A tryptophan on a loop, with a second right beside it, is the landmark of this site on the target, a Bacterial toxin 44 domain-containing protein from Pseudomonas.

Target sequence: MANPITPPGVSVDENMATAFHKKNVLKAGSAFMYSWFYTQVRNRGPWDYKQISKEYEAFGNFHYGAVGIAAGFSEEVLLRAAGLAQTRAGTDKPEFGRWWGDAPFGDDPVDQYWIKKGISYARFRNY

Starting minibinder, 87 residues: RLVRIYSEDPTVSQLFQLFAVIFQNDPDFDDDDTPFFFKDMVKFIKRRYPNYTLINPSLNLTDKSFTMLIEVKKDDEIKTFFREVDR

Every structure and effect here is computed, and none comes from measurement. Each mutant is made from the template, the best design so far. Swaps are always in the binder, and the residues they touch are the target's.

## Mutant 1

Problem: Leu15, in the binder's first helix, only grazes target Val77, Arg80 and Trp99. Is the Leu15 to Met mutant predicted to bind more tightly than the starting design?

Solution: Yes, it is, and it becomes the template. Met15 rests against Arg80 and Trp99, probably helped by its longer, flexible chain. Binder Leu18 and Ile22 also gain contact with target Leu84 and Arg88, respectively.

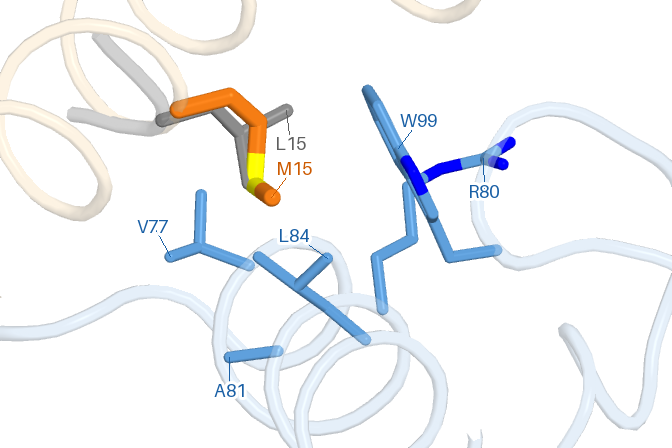
Leu15 to Met near Arg80 and Trp99, with the old side chain gray, the new one orange and target residues blue. Throughout, dashed lines are the polar contacts of just the one model drawn; a bond that most other predictions lack is treated as absent in the text.

## Mutant 2

Problem: Gln17 touches target Tyr34, Ile22 meets Tyr38 and Arg88, and second-helix Phe44 lies against Arg80, Trp99 and Trp100. We need at least the template's predicted binding. Do Gln17 to Tyr, Ile22 to Met and Phe44 to Leu clear that bar?

Solution: No, the mutant falls short. Tyr17 adds target Ser30 and Ala31, but binder Met15 loses Arg80 and Leu18 loses Leu84. Disturbed packing may outweigh the additions.

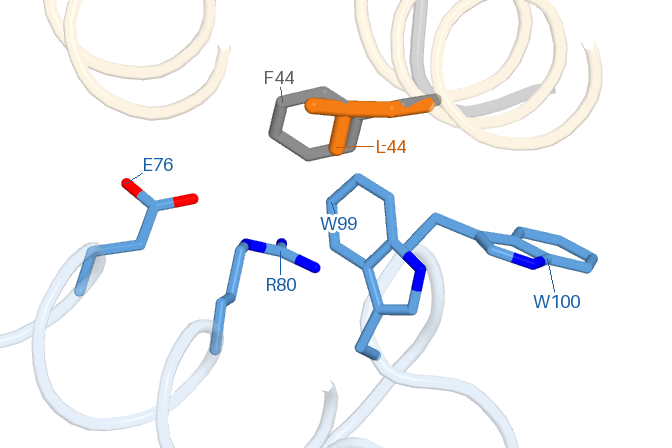
Phe44 to Leu beside target Arg80, Trp99 and Trp100.

## Mutant 3

Problem: Val3, on a strand, has no lasting target contact. In the first helix, Gln14 touches Tyr34 and Val77, and Val21 touches Tyr34, Ser35 and Tyr38. Can Val3 to Thr, Gln14 to Glu and Val21 to Ala be regarded as beneficial?

Solution: Yes, the set is predicted to help and is carried forward. Glu14 adds a hydrogen bond to Ser74, while Ala21 keeps only Tyr34. Binder Gln17 and Asn25 now bond to Ser30 and Ser35, respectively. The helix may sit closer, though no single swap can take credit.

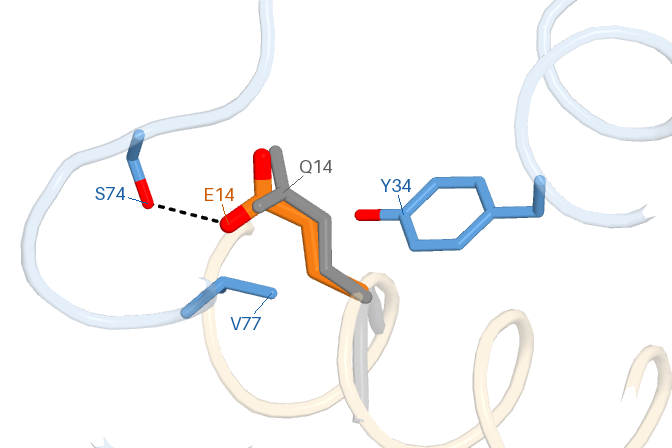
Gln14 to Glu among target Tyr34, Ser74 and Val77.

## Mutant 4

Problem: Loop residue Asp26 hydrogen-bonds to target Tyr38 and pairs with Arg88. In the second helix, Phe37 touches Trp99, while Arg47 touches Trp100 and Gly101 and pairs with Asp102. Do Asp26 to Met, Phe37 to Leu and Arg47 to Tyr tighten binding?

Solution: No; predicted binding is far weaker. Met26 and Leu37 hardly reach the target. Tyr47 hydrogen-bonds to Asp102, but both salt bridges are gone, a likely cost.

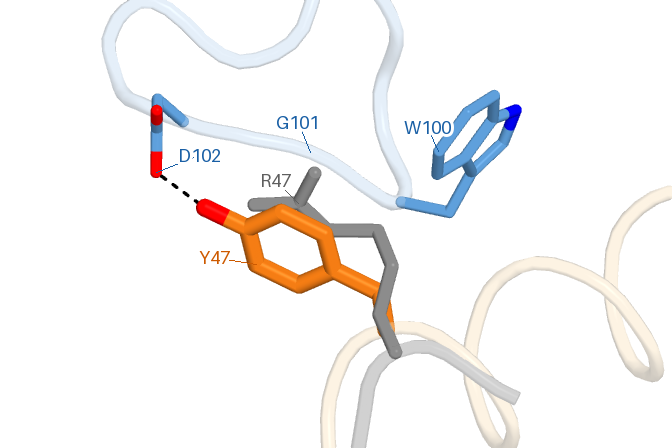
Arg47 to Tyr beside target Trp100, Gly101 and Asp102.

## Mutant 5

Problem: Glu14 bonds to target Ser74, Lys43 touches Trp100, and Phe44 spans Arg80 and both tryptophans. Do Glu14 to Met, Lys43 to Tyr and Phe44 to Val at least match the template?

Solution: No, the prediction falls far short. Tyr43 retains Trp100, but Val44 touches nothing else, and Met14 trades its partners for Arg80. Binder Thr11 also loses Glu76. Lost hydrogen bonds and thinner packing may both contribute.

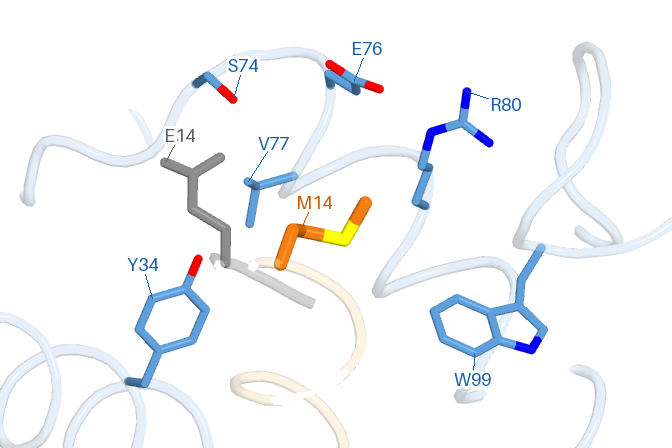
Glu14 to Met with target Tyr34, Ser74 and Arg80.

## Mutant 6

Problem: Gln17, Leu18 and Ala21 all touch target Tyr34; Gln17 also bonds to Ser30, and Leu18 meets Ala81. Are Gln17 to Glu, Leu18 to Phe and Ala21 to Glu beneficial?

Solution: No, they are predicted to be detrimental. Phe18 and Glu21 reach more of the target, yet hydrogen bonds to Ser30, Ser35 and Ser74 disappear. Extra bulk perhaps displaces the first helix.

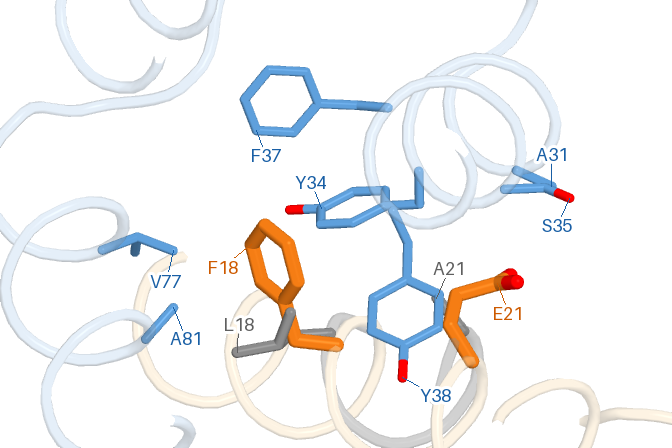
Leu18 to Phe and Ala21 to Glu near target Tyr34, Tyr38 and Ala81.

## Mutant 7

Problem: Gln17 bonds to target Ser30 and leans on Tyr34. Does the Gln17 to Leu mutant bind more tightly?

Solution: No, predicted binding is essentially unchanged, and the template stays. Leu17 contacts Ala31 and Tyr34, so nonpolar packing apparently offsets the lost hydrogen bond.

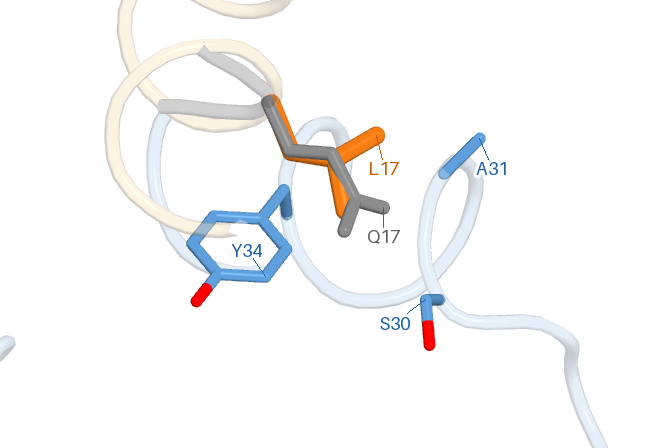
Gln17 to Leu beside target Ser30, Ala31 and Tyr34.

## Mutant 8

Problem: In the second helix, Asp40 hydrogen-bonds to both target tryptophans, Phe44 lies against them, and Arg47 pairs with Asp102. Do Asp40 to Leu, Phe44 to Leu and Arg47 to Asp meet the template's standard?

Solution: No, computed binding falls far below it. Leu40 touches Arg80 and the tryptophans, but Leu44 merely brushes Glu76 and Asp47 has no stable partner. Replacing a salt bridge with like charges plausibly contributes.

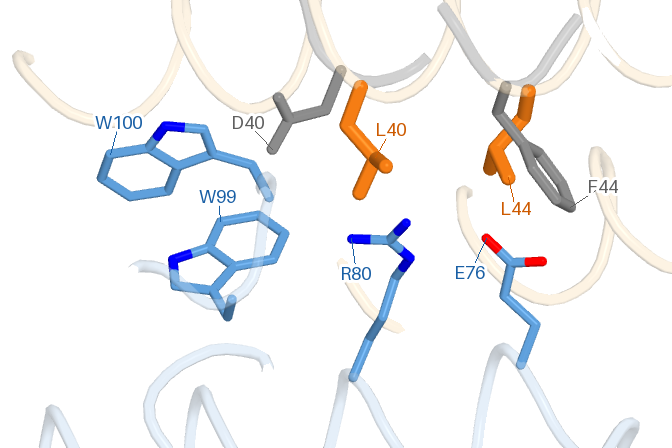
Asp40 to Leu and Phe44 to Leu near target Arg80, Trp99 and Trp100, with the old binder laid onto the new pose.

## Mutant 9

Problem: Glu14 bonds to target Ser74, Asp26 holds Tyr38 and Arg88, and Phe44 meets Arg80 and the tryptophans. Do Glu14 to Lys, Asp26 to Gln and Phe44 to Asn benefit engagement?

Solution: No, they are predicted to be highly detrimental. The binder cannot be placed reliably, so its new contacts are unknown. Removing two acids and an aromatic ring may undo several attachments at once.

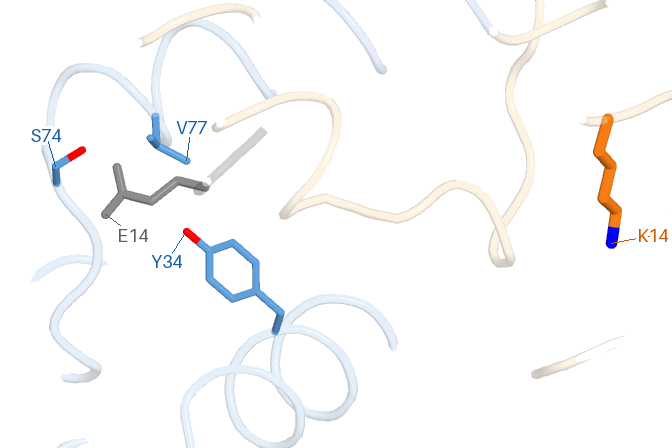
Glu14 to Lys, laid onto the template's pose, near target Tyr34, Ser74 and Val77.

## Mutant 10

Problem: Leu18 touches target Tyr34 and Ala81, loop residue Pro27 touches Arg42, and second-helix Asp33 pairs with Arg88. Do Leu18 to Glu, Pro27 to Tyr and Asp33 to Ser strengthen binding?

Solution: No; binding is expected to be much weaker. No trustworthy pose emerges, so any reason is tentative, but a charge in a nonpolar patch and a missing salt bridge could both hurt.

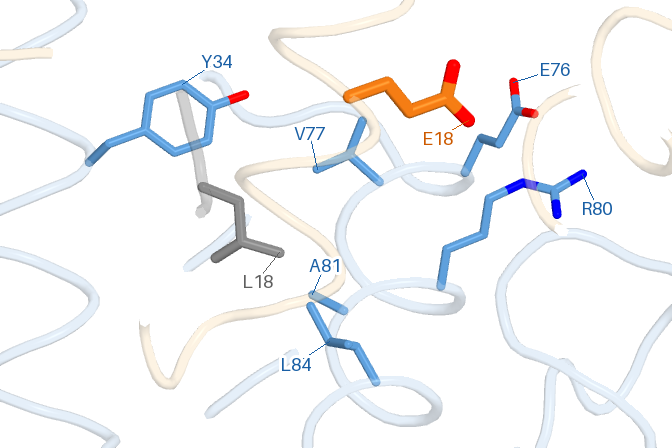
Leu18 to Glu, laid onto the template's pose, near target Tyr34, Ala81 and Leu84.

## Mutant 11

Problem: First-helix Thr11 hydrogen-bonds to target Glu76, Gln17 to Ser30, and Asp40 to both tryptophans. Is a mutant with Thr11 to Ile, Gln17 to Leu and Asp40 to Gly at least as good as the template?

Solution: Yes, it is predicted to surpass the template, and replaces it. Ile11 touches Glu76 and Val77, Leu17 touches Ala31 and Tyr34, and Gly40 scarcely meets the tryptophans. Binder Glu14 gains hydrogen bonds to Tyr34 and the Ser74 backbone. Since Leu17 alone is neutral, the gain probably involves the other swaps or the combination.

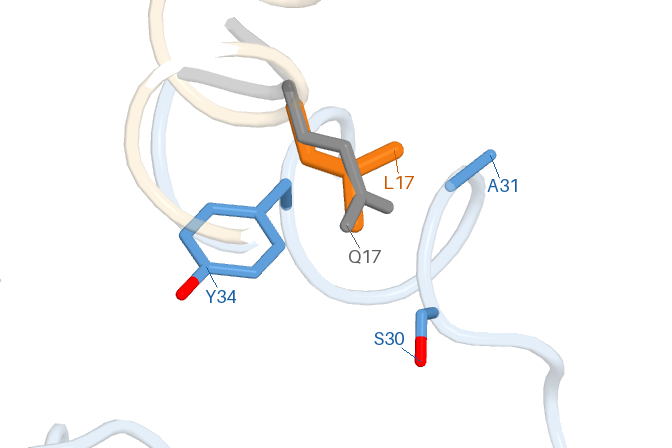
Gln17 to Leu with target Ser30, Ala31 and Tyr34.

## Mutant 12

Problem: Gly40 only skims target Trp99 and Trp100. Can Gly40 to Trp be regarded as beneficial?

Solution: No, the modelled effect is detrimental, although Trp40 reaches Leu84, Thr87 and both tryptophans. Binder Asn25 loses packing against Tyr38 and Thr39, and Glu14 against Ser74, suggesting that bulk here unsettles the other helix.

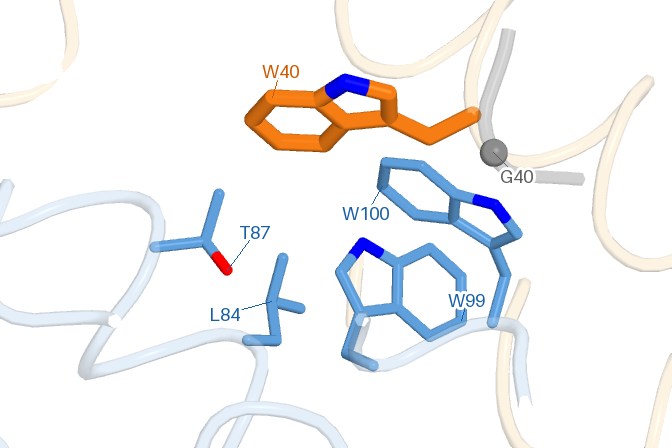
Gly40 to Trp among target Leu84, Thr87, Trp99 and Trp100.

## Mutant 13

Problem: Along the second helix, Asp33 pairs with target Arg88, Phe36 covers Leu84, Thr87 and both tryptophans, and Met41 touches Trp99. Do Asp33 to Ser, Phe36 to Glu and Met41 to Leu give tighter binding?

Solution: No; predicted binding is weaker. Leu41 keeps Trp99, but Ser33 and Glu36 make no lasting contact. The lost salt bridge and aromatic cover are likely causes.

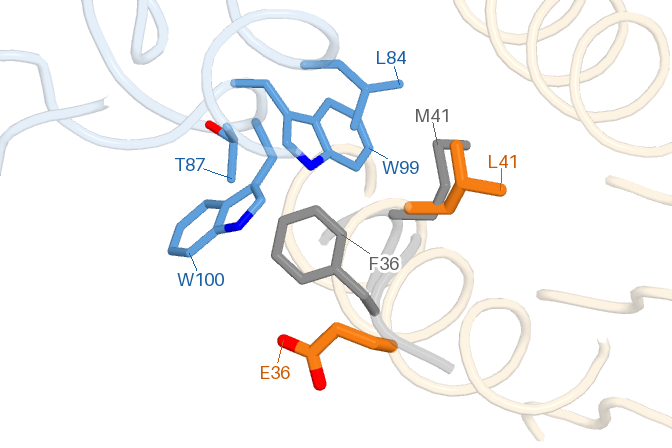
Phe36 to Glu and Met41 to Leu near target Leu84, Thr87, Trp99 and Trp100.

## Mutant 14

Problem: Phe44 lies against target Arg80, Trp99 and Trp100. We want nothing weaker than the template. Does Phe44 to Leu alone qualify?

Solution: Yes, it is predicted to match the template, which keeps Phe44. Leu44 touches only Arg80, so the ring's tryptophan contacts seem dispensable here. This points toward the accompanying swaps in mutants 2 and 8, although their templates differ.

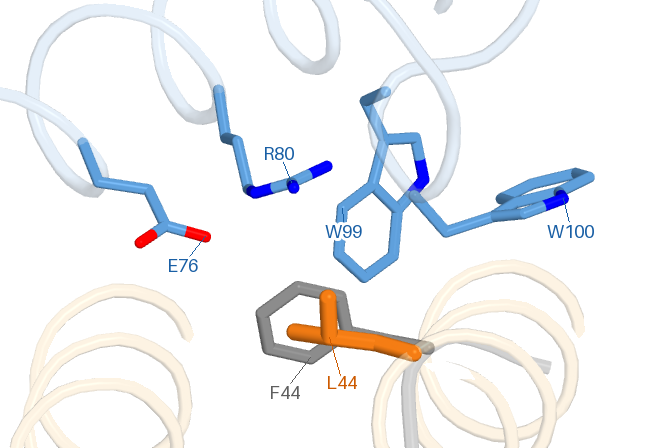
Phe44 to Leu with target Glu76, Arg80, Trp99 and Trp100.

## Mutant 15

Problem: Binder Phe37 sits against target Leu84 and Trp99. Is Phe37 to Thr beneficial?

Solution: No, it is computed to be detrimental. Thr37 just grazes Trp99, and binder Pro27 loses Arg42. A short, polar side chain probably cannot fill this hydrophobic space.

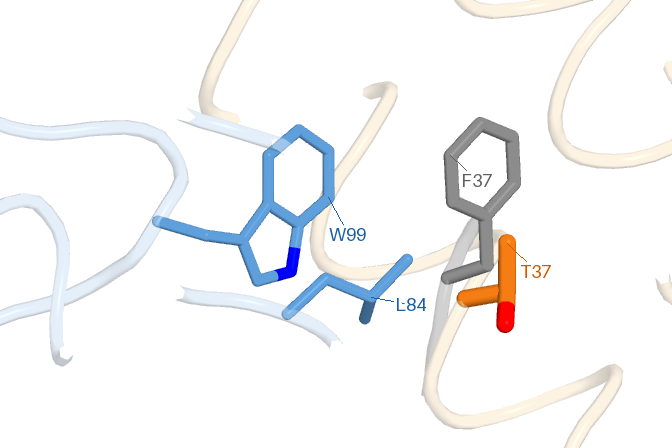
Phe37 to Thr beside target Leu84 and Trp99.

## Mutant 16

Problem: First-helix Asn25 bonds to target Ser35, Gly40 skims the tryptophans, and Arg47 holds Asp102 and the Trp100 backbone. Do Asn25 to Leu, Gly40 to Val and Arg47 to Tyr tighten binding?

Solution: No; modelled binding is far weaker. Val40 reaches both tryptophans, but Leu25 cannot hydrogen-bond to Ser35 through its side chain. Tyr47 bonds to Asp102 while forfeiting the salt bridge and backbone bond. These polar losses may outweigh the added packing.

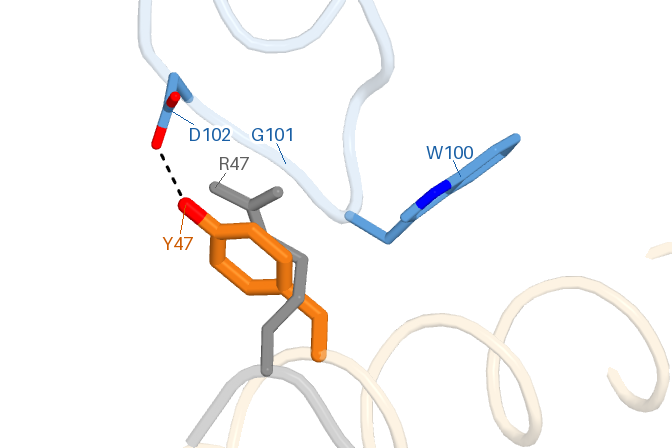
Arg47 to Tyr near target Trp100, Gly101 and Asp102.

## What the target wants

The best design is mutant 11, predicted to bind far better than the start. It carries Val3 to Thr, Thr11 to Ile, Gln14 to Glu, Leu15 to Met, Gln17 to Leu, Val21 to Ala and Asp40 to Gly.

Final sequence: RLTRIYSEDPIVSEMFLLFAAIFQNDPDFDDDDTPFFFKGMVKFIKRRYPNYTLINPSLNLTDKSFTMLIEVKKDDEIKTFFREVDR

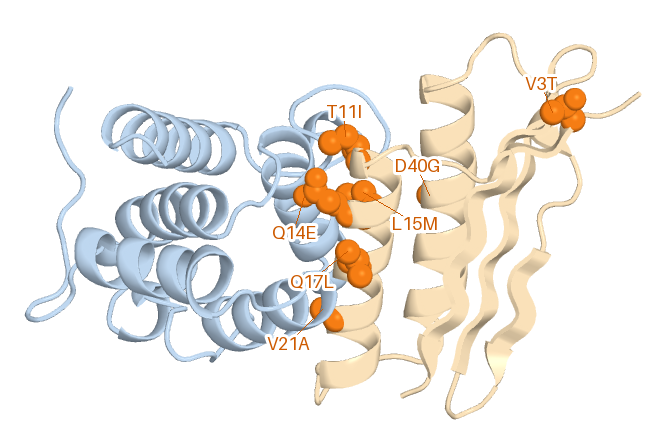
The final complex, with the target pale blue, the binder pale orange and side chains that differ from the start as orange spheres.

On the binder's first helix, the predictions favor methionine at 15 against target Trp99, the only gain isolated to one swap. Grouped swaps support nonpolar residues at 11 and 18, a small one at 21, and hydrogen bonds from Glu14 and Asn25 to target Ser74 and Ser35. Position 17 accepts glutamine or leucine.

Around target Leu84 and the tryptophans, they favor phenylalanine at binder position 37 and probably 36, while 44 tolerates leucine. Complementary charges also appear preferred, though tested only in groups: binder Asp26 and Asp33 facing target Arg88, and binder Arg47 facing target Asp102.

The predictions argue against removing those charges, putting polar residues into the hydrophobic patch, or placing tryptophan at 40, where glycine fares better despite touching less.